Q: A glutamate on a helix of the target, archaeal molybdopterin converting factor subunit 1, sits where all three CDR loops of a nanobody meet. Here are the sequences.

Target: MIRIRLMGVFAYLAKARELNVRIEDKKTVDEILREVIPRYDEFKEKIIFINGQPARGDAEVTDGDEIKVMPVLSGG

Starting nanobody: QVQLVESGGGLVQAEGSLRLSCLVSGDIDRIIWMGWYRQAPGKQREFVARIWFDGDIDYADSVRGRFTISKDNSKKTLYLQMGSLQPEDTAVYYCRLLSDRFYWGQGTQVTVSS

Modelled complex:
Amino acid sequence: MIRIRLMGVFAYLAKARELNVRIEDKKTVDEILREVIPRYDEFKEKIIFINGQPARGDAEVTDGDEIKVMPVLSGG
Amino acid sequence: QVQLVESGGGLVQAEGSLRLSCLVSGDIDRIIWMGWYRQAPGKQREFVARIWFDGDIDYADSVRGRFTISKDNSKKTLYLQMGSLQPEDTAVYYCRLLSDRFYWGQGTQVTVSS
């Protein structure tokens, strides 16, 4: 399973602070987050960690990884 | 065990309507969303519509305004009302559910003739 920790407004939108999802195949971080966060694509900037290391949304993940994500508040 | 069983597919004339159903069986603790995907001959499977647990709905641009997704929690059934059908809507339609993992139905054929 991938462990997904959601911060800020992402936790509100997903109605959860943590999700565990089995994906079986490799996906990018953006692909899995789009599946679990309503309106994810409306947020252009986010901070992403994979297994405690900074990452980009196009980095690949699979079962056994941990993702932590928060949106970047801009303009406000 | 969770199972998804689609029904309601068939042959319909262009501009016609169909209603697809997806019966969800088994115990599911945390549904993130339920939705519909489709795969036309020779094409990749594509997103059609999704209803999130809180009621938010997403549609693919190609079906917005023509298709309506809905659910009946008491019957554990997801619906797709398809209107103004065109030949390019011909595909196998799949029910999909995300909870602790992704679940797929086996699909139901929709064929739209001119």

How does the binder approach that glutamate?

A: Every structure and binding outcome here comes from computation, not experiment. Numbered sequentially along each chain, with no antibody scheme, the glutamate is target Glu35. Binder Arg50 forms a salt bridge with it, Trp33 hydrogen-bonds to its backbone, and Trp52, Leu98 and Phe102 lie against it. Each variant is built on and compared with the baseline, the best design so far.

Q: Are the CDR3 substitutions Leu98Phe and Phe102Arg tolerated without loss of affinity?

A: No, predicted affinity falls sharply. Both original residues touch target Glu35, and Phe102 also meets target Lys27 and Ile32. The variant has no reliable pose, so its contacts are unknown. Phenylalanine may crowd the helix, or arginine may be repelled by Lys27.

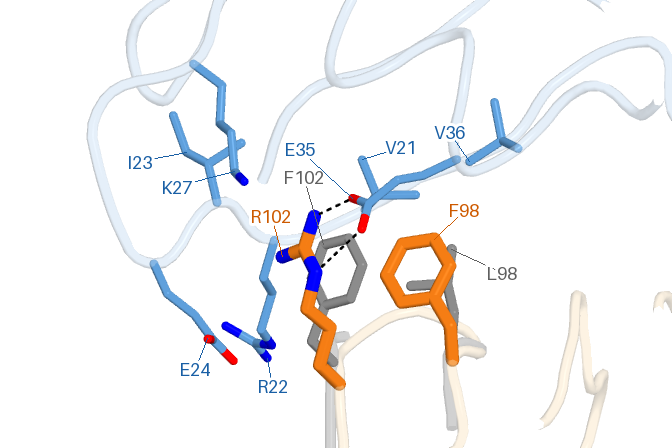
Leu98Phe and Phe102Arg, with old side chains gray and new ones orange, beside target Lys27, Glu35 and Val36 in blue. These views use one predicted model apiece and draw its polar contacts as dashes; a bond that most other predictions lack is treated as absent in the text.

Q: Is Ser99Gly with Arg101Asn favourable or unfavourable for binding?

A: Strongly unfavourable, as modelled. In CDR3, Ser99 only grazes target Val21, while Arg101 rests against target Arg22 despite their like charges. Removing that repulsion sounds helpful, yet no convincing complex emerges. Lost packing or a loop loosened by glycine could outweigh the relief.

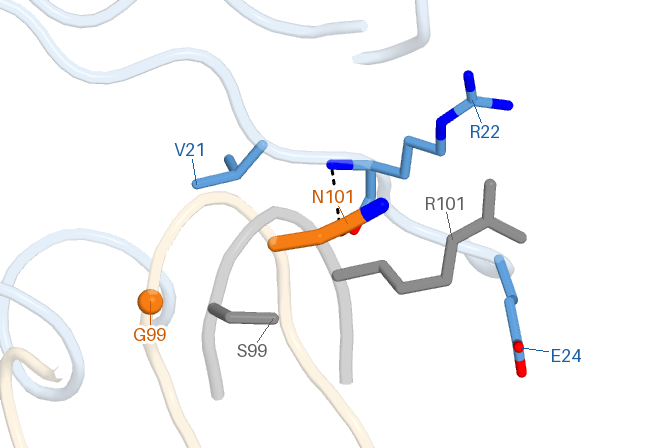
Ser99Gly and Arg101Asn with target Val21, Arg22 and Glu24.

Q: If the Asp29Ser, Arg30Phe variant were built, would it beat the baseline?

A: Probably not; it is predicted to fall far short. Neither CDR1 residue holds a steady target contact in the starting design, so the contacts do not explain why the variant lacks a dependable pose.

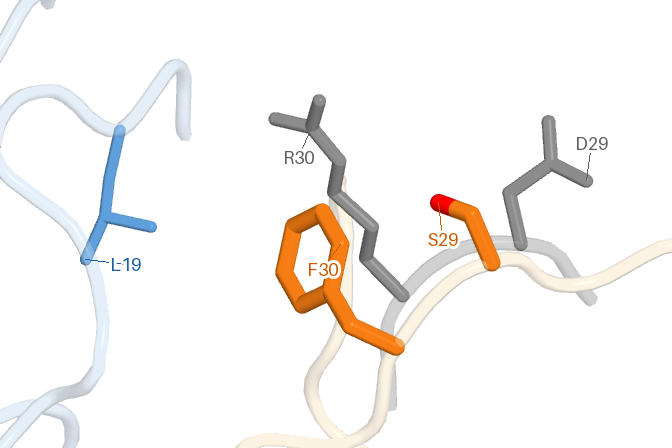
Asp29Ser and Arg30Phe with target Leu19.

Q: Do Asp29Gly and Phe102Tyr disrupt association with the target?

A: No, predicted association improves, and this variant becomes the baseline. Tyr102 keeps the ring against target Lys27 and Glu35, gives up target Ile32, and adds a hydrogen bond to Glu35. Position 29 has no steady contact before or after, while binder Phe53 now meets target Lys15. A hydroxyl suits a carboxylate partner and plausibly explains the gain, but glycine may also help by reshaping CDR1.

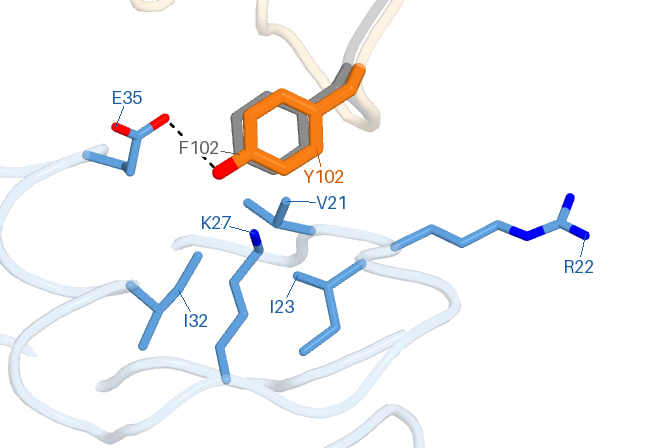
Phe102Tyr with target Lys27, Ile32 and Glu35.

Q: Would one expect the Phe53Leu, Asp100Tyr variant to bind less well than the baseline?

A: No, comparable binding is expected, and the baseline stays. In CDR2, leucine loses the contact Phe53 makes with target Lys15. Tyr100 keeps the backbone hydrogen bond Asp100 makes to target Arg22, which may be why such a different side chain fits.

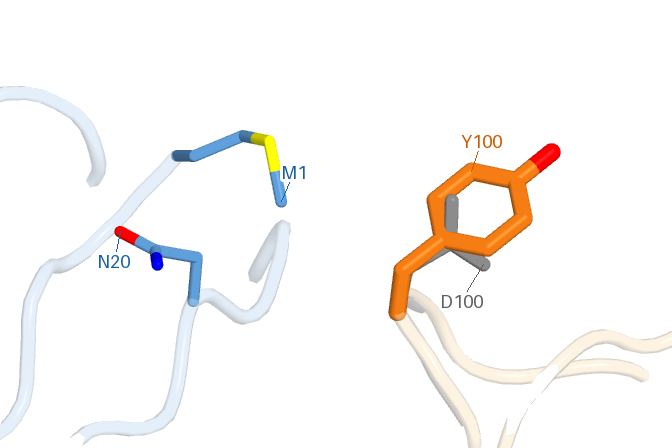
Asp100Tyr with target Met1 and Asn20.

Q: Do Arg30Phe and Ile32Tyr sacrifice binding strength?

A: Yes, a great deal of predicted strength. In this baseline, binder Arg30 hydrogen-bonds to the backbone of target Ala14 and Lys15, and binder Ile32 sits against target Val36. The variant cannot be placed with confidence. A phenyl ring cannot donate those bonds, and tyrosine may be too large beside Val36.

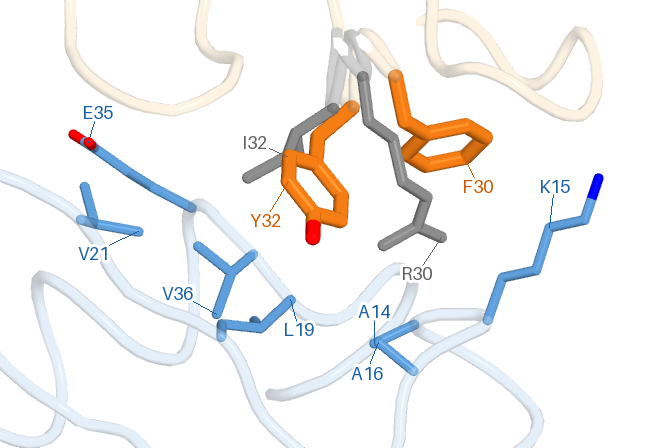
Arg30Phe and Ile32Tyr with target Ala14, Lys15 and Val36.

Q: Can the binder take Leu98His and Arg101Asp without losing affinity?

A: No, computed affinity drops steeply, with no clear binding mode. Aspartate might seem a better neighbour for target Arg22 than Arg101 is, but it is much shorter, and target Glu24 lies nearby. Histidine also puts a polar ring where Leu98 touches target Glu35. Either change could be responsible.

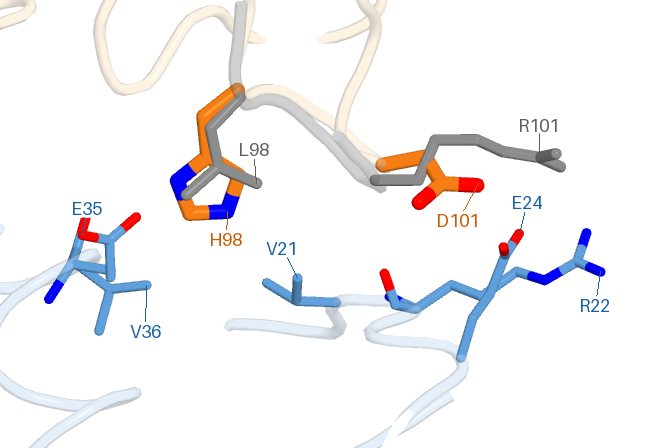
Leu98His and Arg101Asp, overlaid on the baseline pose, with target Arg22, Glu24 and Glu35.

Q: Is Arg50His with Trp52Leu favourable or unfavourable?

A: Very unfavourable in the prediction. In CDR2, Arg50 pairs with target Glu35, and Trp52 spreads over target Glu35, Val36, Ile37 and Pro38. Histidine is shorter and mostly uncharged, and leucine covers less surface, so both interactions probably suffer. No trustworthy pose remains.

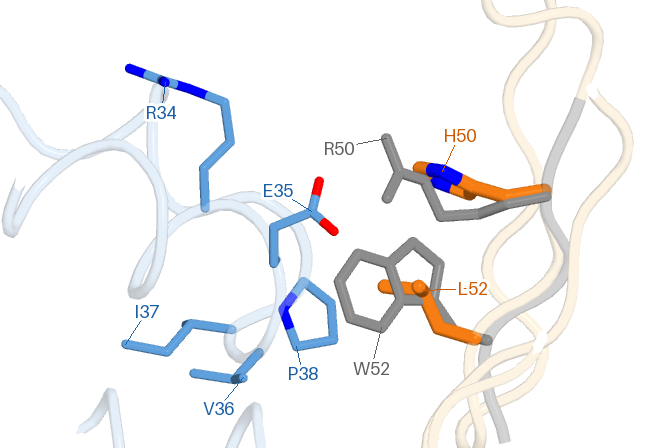
Arg50His and Trp52Leu, overlaid on the baseline pose, with target Arg34 through Pro38.

Q: Would a variant carrying Arg30Phe and Ser99Asp outdo the baseline?

A: Probably not; its modelled binding is far weaker and its placement uncertain. It removes the side chain that bonds to the backbone of target Ala14 and Lys15, and adds a charge where Ser99 skims the nonpolar target Val21. Both are plausible costs, though Arg30Phe also features in a steep loss from the starting design, which lacks those steady bonds.

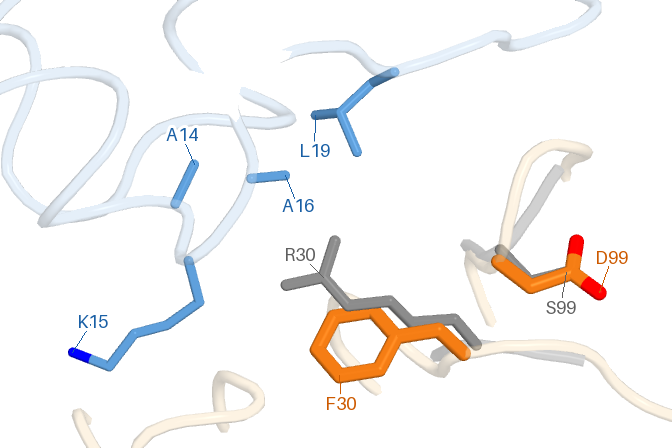
Arg30Phe and Ser99Asp, overlaid on the baseline pose, with target Ala14, Lys15 and Leu19.

Q: Do Ile32Val and Tyr102Gln disrupt association?

A: Yes, severely, according to the prediction, and no settled pose results. Valine may reach target Val36 less well than isoleucine does. Glutamine can hydrogen-bond but lacks the ring that Tyr102 lays against target Lys27 and Glu35.

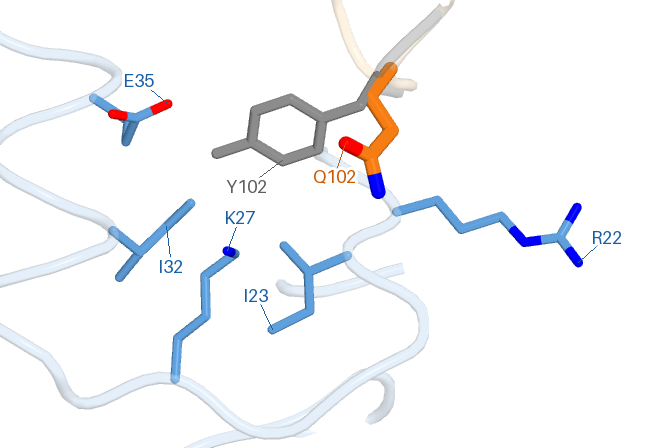
Tyr102Gln, overlaid on the baseline pose, with target Lys27, Ile32 and Glu35.

Q: Should one anticipate weaker binding from Trp52Phe with Arg101Leu?

A: Yes, much weaker binding is expected, without a reliable pose. The ring over target Glu35 through Pro38 shrinks, and the long side chain against target Arg22 goes. Once more, removing the like charge at position 101 brings no net benefit, though a second substitution always clouds the comparison.

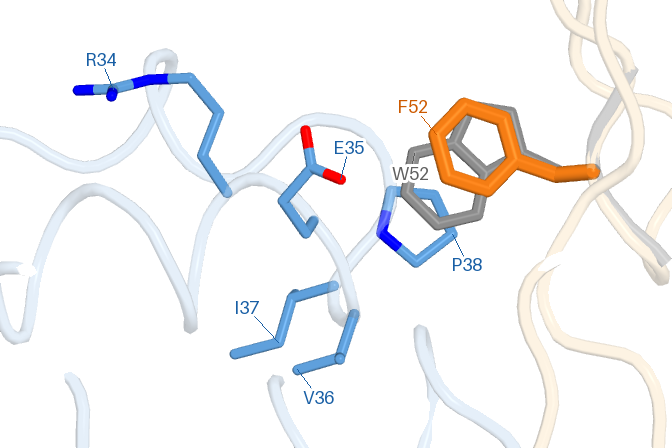
Trp52Phe, overlaid on the baseline pose, with target Arg34 through Pro38.

Q: Does Trp52Phe with Phe53Tyr cost binding strength?

A: Yes, predicted strength is plainly lower, although a pose survives. Phe52 keeps target Glu35, Ile37 and Pro38 but loses Val36, and Tyr53 lets go of target Lys15. Binder Asp54 picks up Lys15 and Asp56 meets Pro38, apparently without making up the difference. The larger tryptophan ring may be needed to span this stretch.

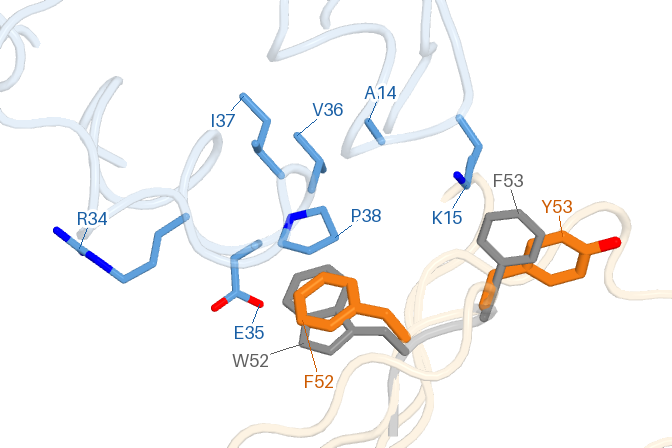
Trp52Phe and Phe53Tyr with target Lys15, Glu35, Val36 and Pro38.

Q: Are Arg30Leu and Tyr102Trp tolerated?

A: No, much of the predicted affinity is lost, along with any firm pose. Leucine cannot reproduce the bonds from Arg30 to target Ala14 and Lys15. Tryptophan is aromatic, but it is bulkier than tyrosine and has no hydroxyl to offer target Glu35.

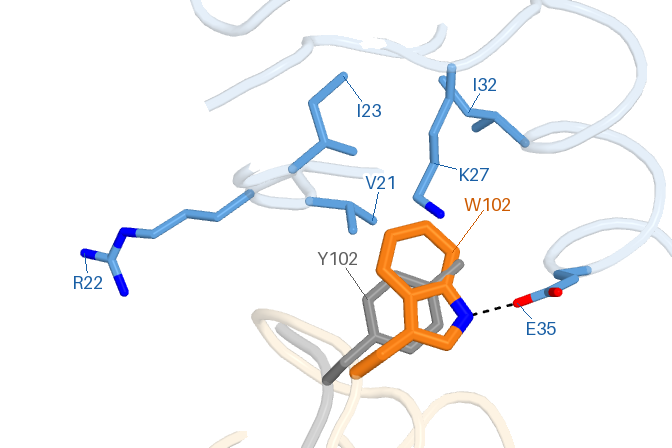
Tyr102Trp with target Lys27, Ile32 and Glu35.

Q: Are Asp56Thr and Tyr102Val favourable or unfavourable together?

A: Heavily unfavourable, as computed, leaving the complex ill defined. Asp56 in CDR2 only brushes target Pro38 and Arg39, whereas Tyr102 lies against target Lys27 and bonds to Glu35. Valine, with neither ring nor hydroxyl, is the likelier cause, though the pair cannot prove it.

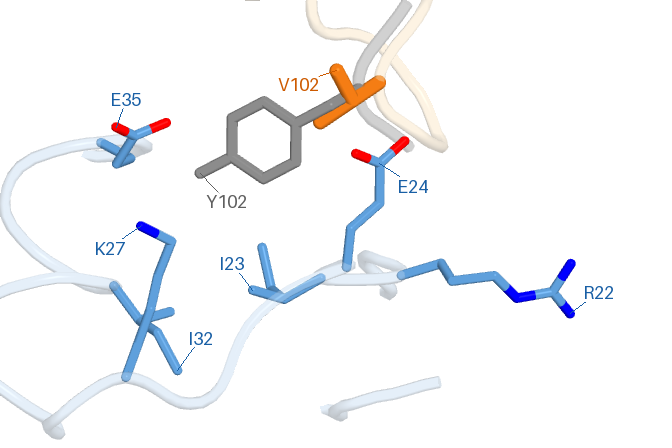
Tyr102Val with target Lys27, Ile32 and Glu35.

Q: Supposing the Trp52Phe, Leu98Tyr variant were made, would it beat the baseline?

A: Probably not; it is predicted to trail by a wide margin, with no credible pose. Both original residues flank target Glu35. Shrinking one and enlarging the other may spoil the fit, and neither ring nor polarity has yet appeared at position 98 in a variant that holds up.

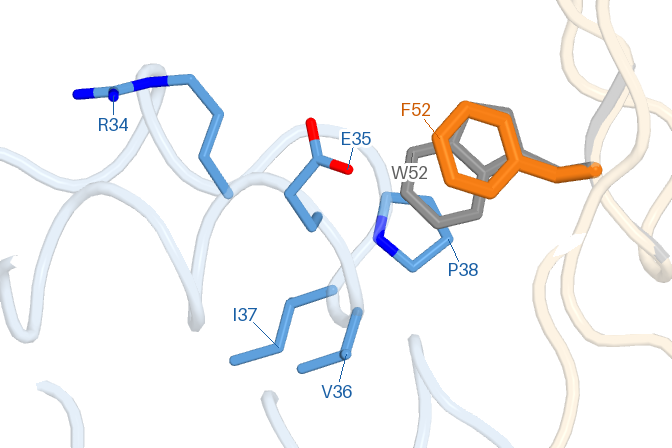
Trp52Phe, overlaid on the baseline pose, with target Glu35, Val36 and Pro38.

Q: Does Arg30Leu with Asp100Gly disrupt association?

A: Yes, modelled association is badly disrupted, and the binder's placement is unresolved. The arginine that bonds to target Ala14 and Lys15 is gone again. Glycine could in principle keep the backbone bond to target Arg22, as tyrosine does, but its flexibility may unsettle CDR3.

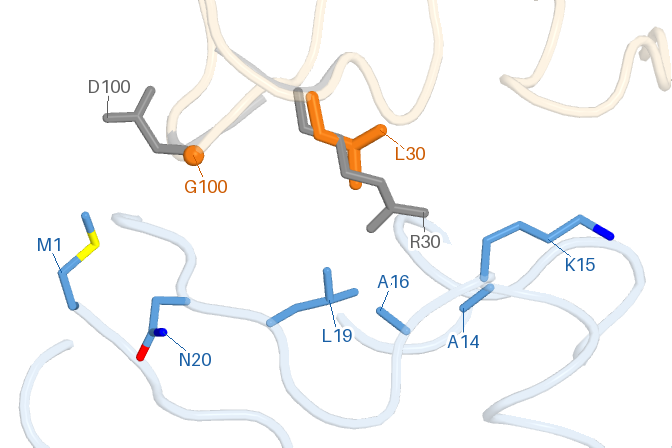
Arg30Leu and Asp100Gly with target Met1, Ala14, Lys15 and Asn20.

Q: Would one expect Arg50Asp with Trp52Phe to bind less well?

A: Yes, far weaker binding is predicted, and no dependable pose. Aspartate replaces the salt-bridge partner of target Glu35 with a like charge that probably repels it, while phenylalanine offers less cover for the end of the helix.

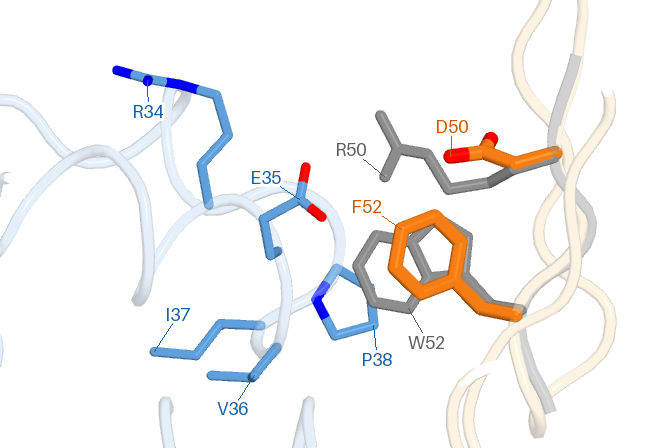
Arg50Asp and Trp52Phe, overlaid on the baseline pose, with target Arg34 through Pro38.

Q: Do Ile32Leu and Asp54Ser sacrifice binding strength?

A: No, predicted strength improves, and both pass into the baseline. Binder Ile32 touches only target Val36 in the outgoing baseline; Leu32 also reaches target Leu19, restoring a contact of the starting design. Ser54 settles against target Lys15, where Asp54 has no steady partner, and binder Asp56 gains target Pro38. Leucine's branching may suit the hydrophobic patch, and the small serine may let CDR2 sit closer, but their shares cannot be separated.

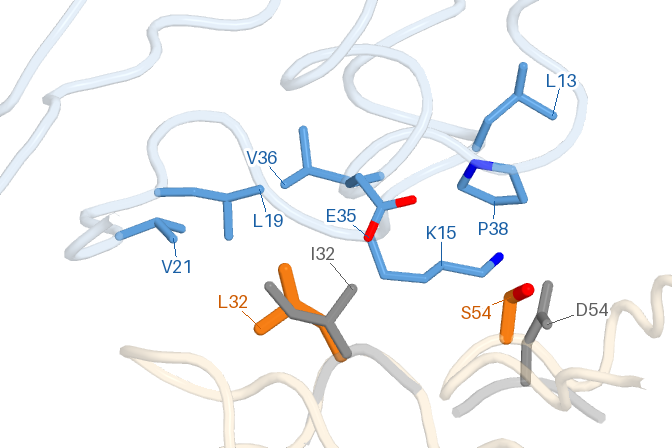
Ile32Leu and Asp54Ser with target Lys15, Leu19, Val36 and Pro38.

Q: Are Leu32Asp and Trp52Phe tolerated without loss of affinity?

A: No, the predicted loss is large, and no convincing pose forms. Aspartate brings a charge to where Leu32 meets the nonpolar target Leu19 and Val36, which is probably costly. The smaller ring at position 52 may further loosen the hold on Val36.

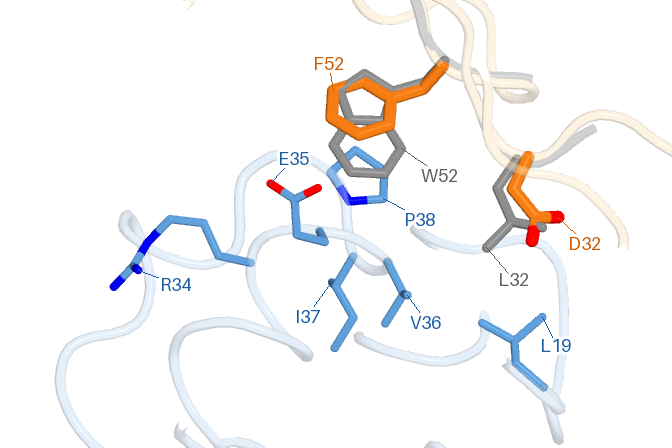
Leu32Asp and Trp52Phe, overlaid on the baseline pose, with target Leu19, Val36 and Pro38.

Q: Which design comes out best overall?

A: The one carrying Asp29Gly, Ile32Leu, Asp54Ser and Phe102Tyr. It is predicted to bind far better than the starting nanobody, with moderate confidence in the modelled interface.

Final sequence: QVQLVESGGGLVQAEGSLRLSCLVSGDIGRILWMGWYRQAPGKQREFVARIWFSGDIDYADSVRGRFTISKDNSKKTLYLQMGSLQPEDTAVYYCRLLSDRYYWGQGTQVTVSS

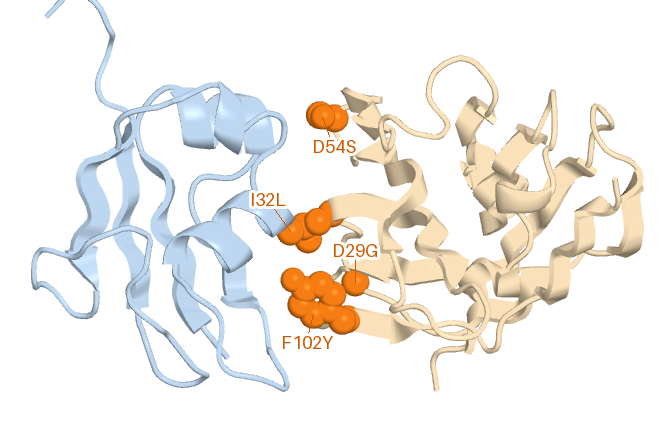
The final complex, with the target pale blue, the binder pale orange and the side chains that differ from the start as orange spheres.

Q: What does this target want from a binder?

A: The predictions favour enclosing target Glu35 with both polar partners and close packing. On the binder, that means arginine at 50 for the salt bridge, tryptophan at 33 for the bond to the backbone, leucine at 98, and tyrosine at 102 for its ring and hydroxyl. Alongside, they favour a broad tryptophan at 52 over target Glu35 through Pro38, and leucine at 32 across target Leu19 and Val36.

At the edges, binder Arg30 bonds to the backbone of target Ala14 and Lys15, and binder Phe53 and Ser54 rest against Lys15. Binder Arg101, though close to target Arg22, forms a salt bridge with target Glu24 in the final design. Positions 53 and 100 show some latitude, the latter probably because it bonds through its backbone.

The predictions disfavour variants that remove the arginines at 30, 50 or 101, shrink Trp52, put a ring at 98, place valine, tyrosine or aspartate at 32, or give 102 a nonaromatic or oversized side chain. Because every substitution comes paired with another, these preferences are inferences about each position, not isolated effects.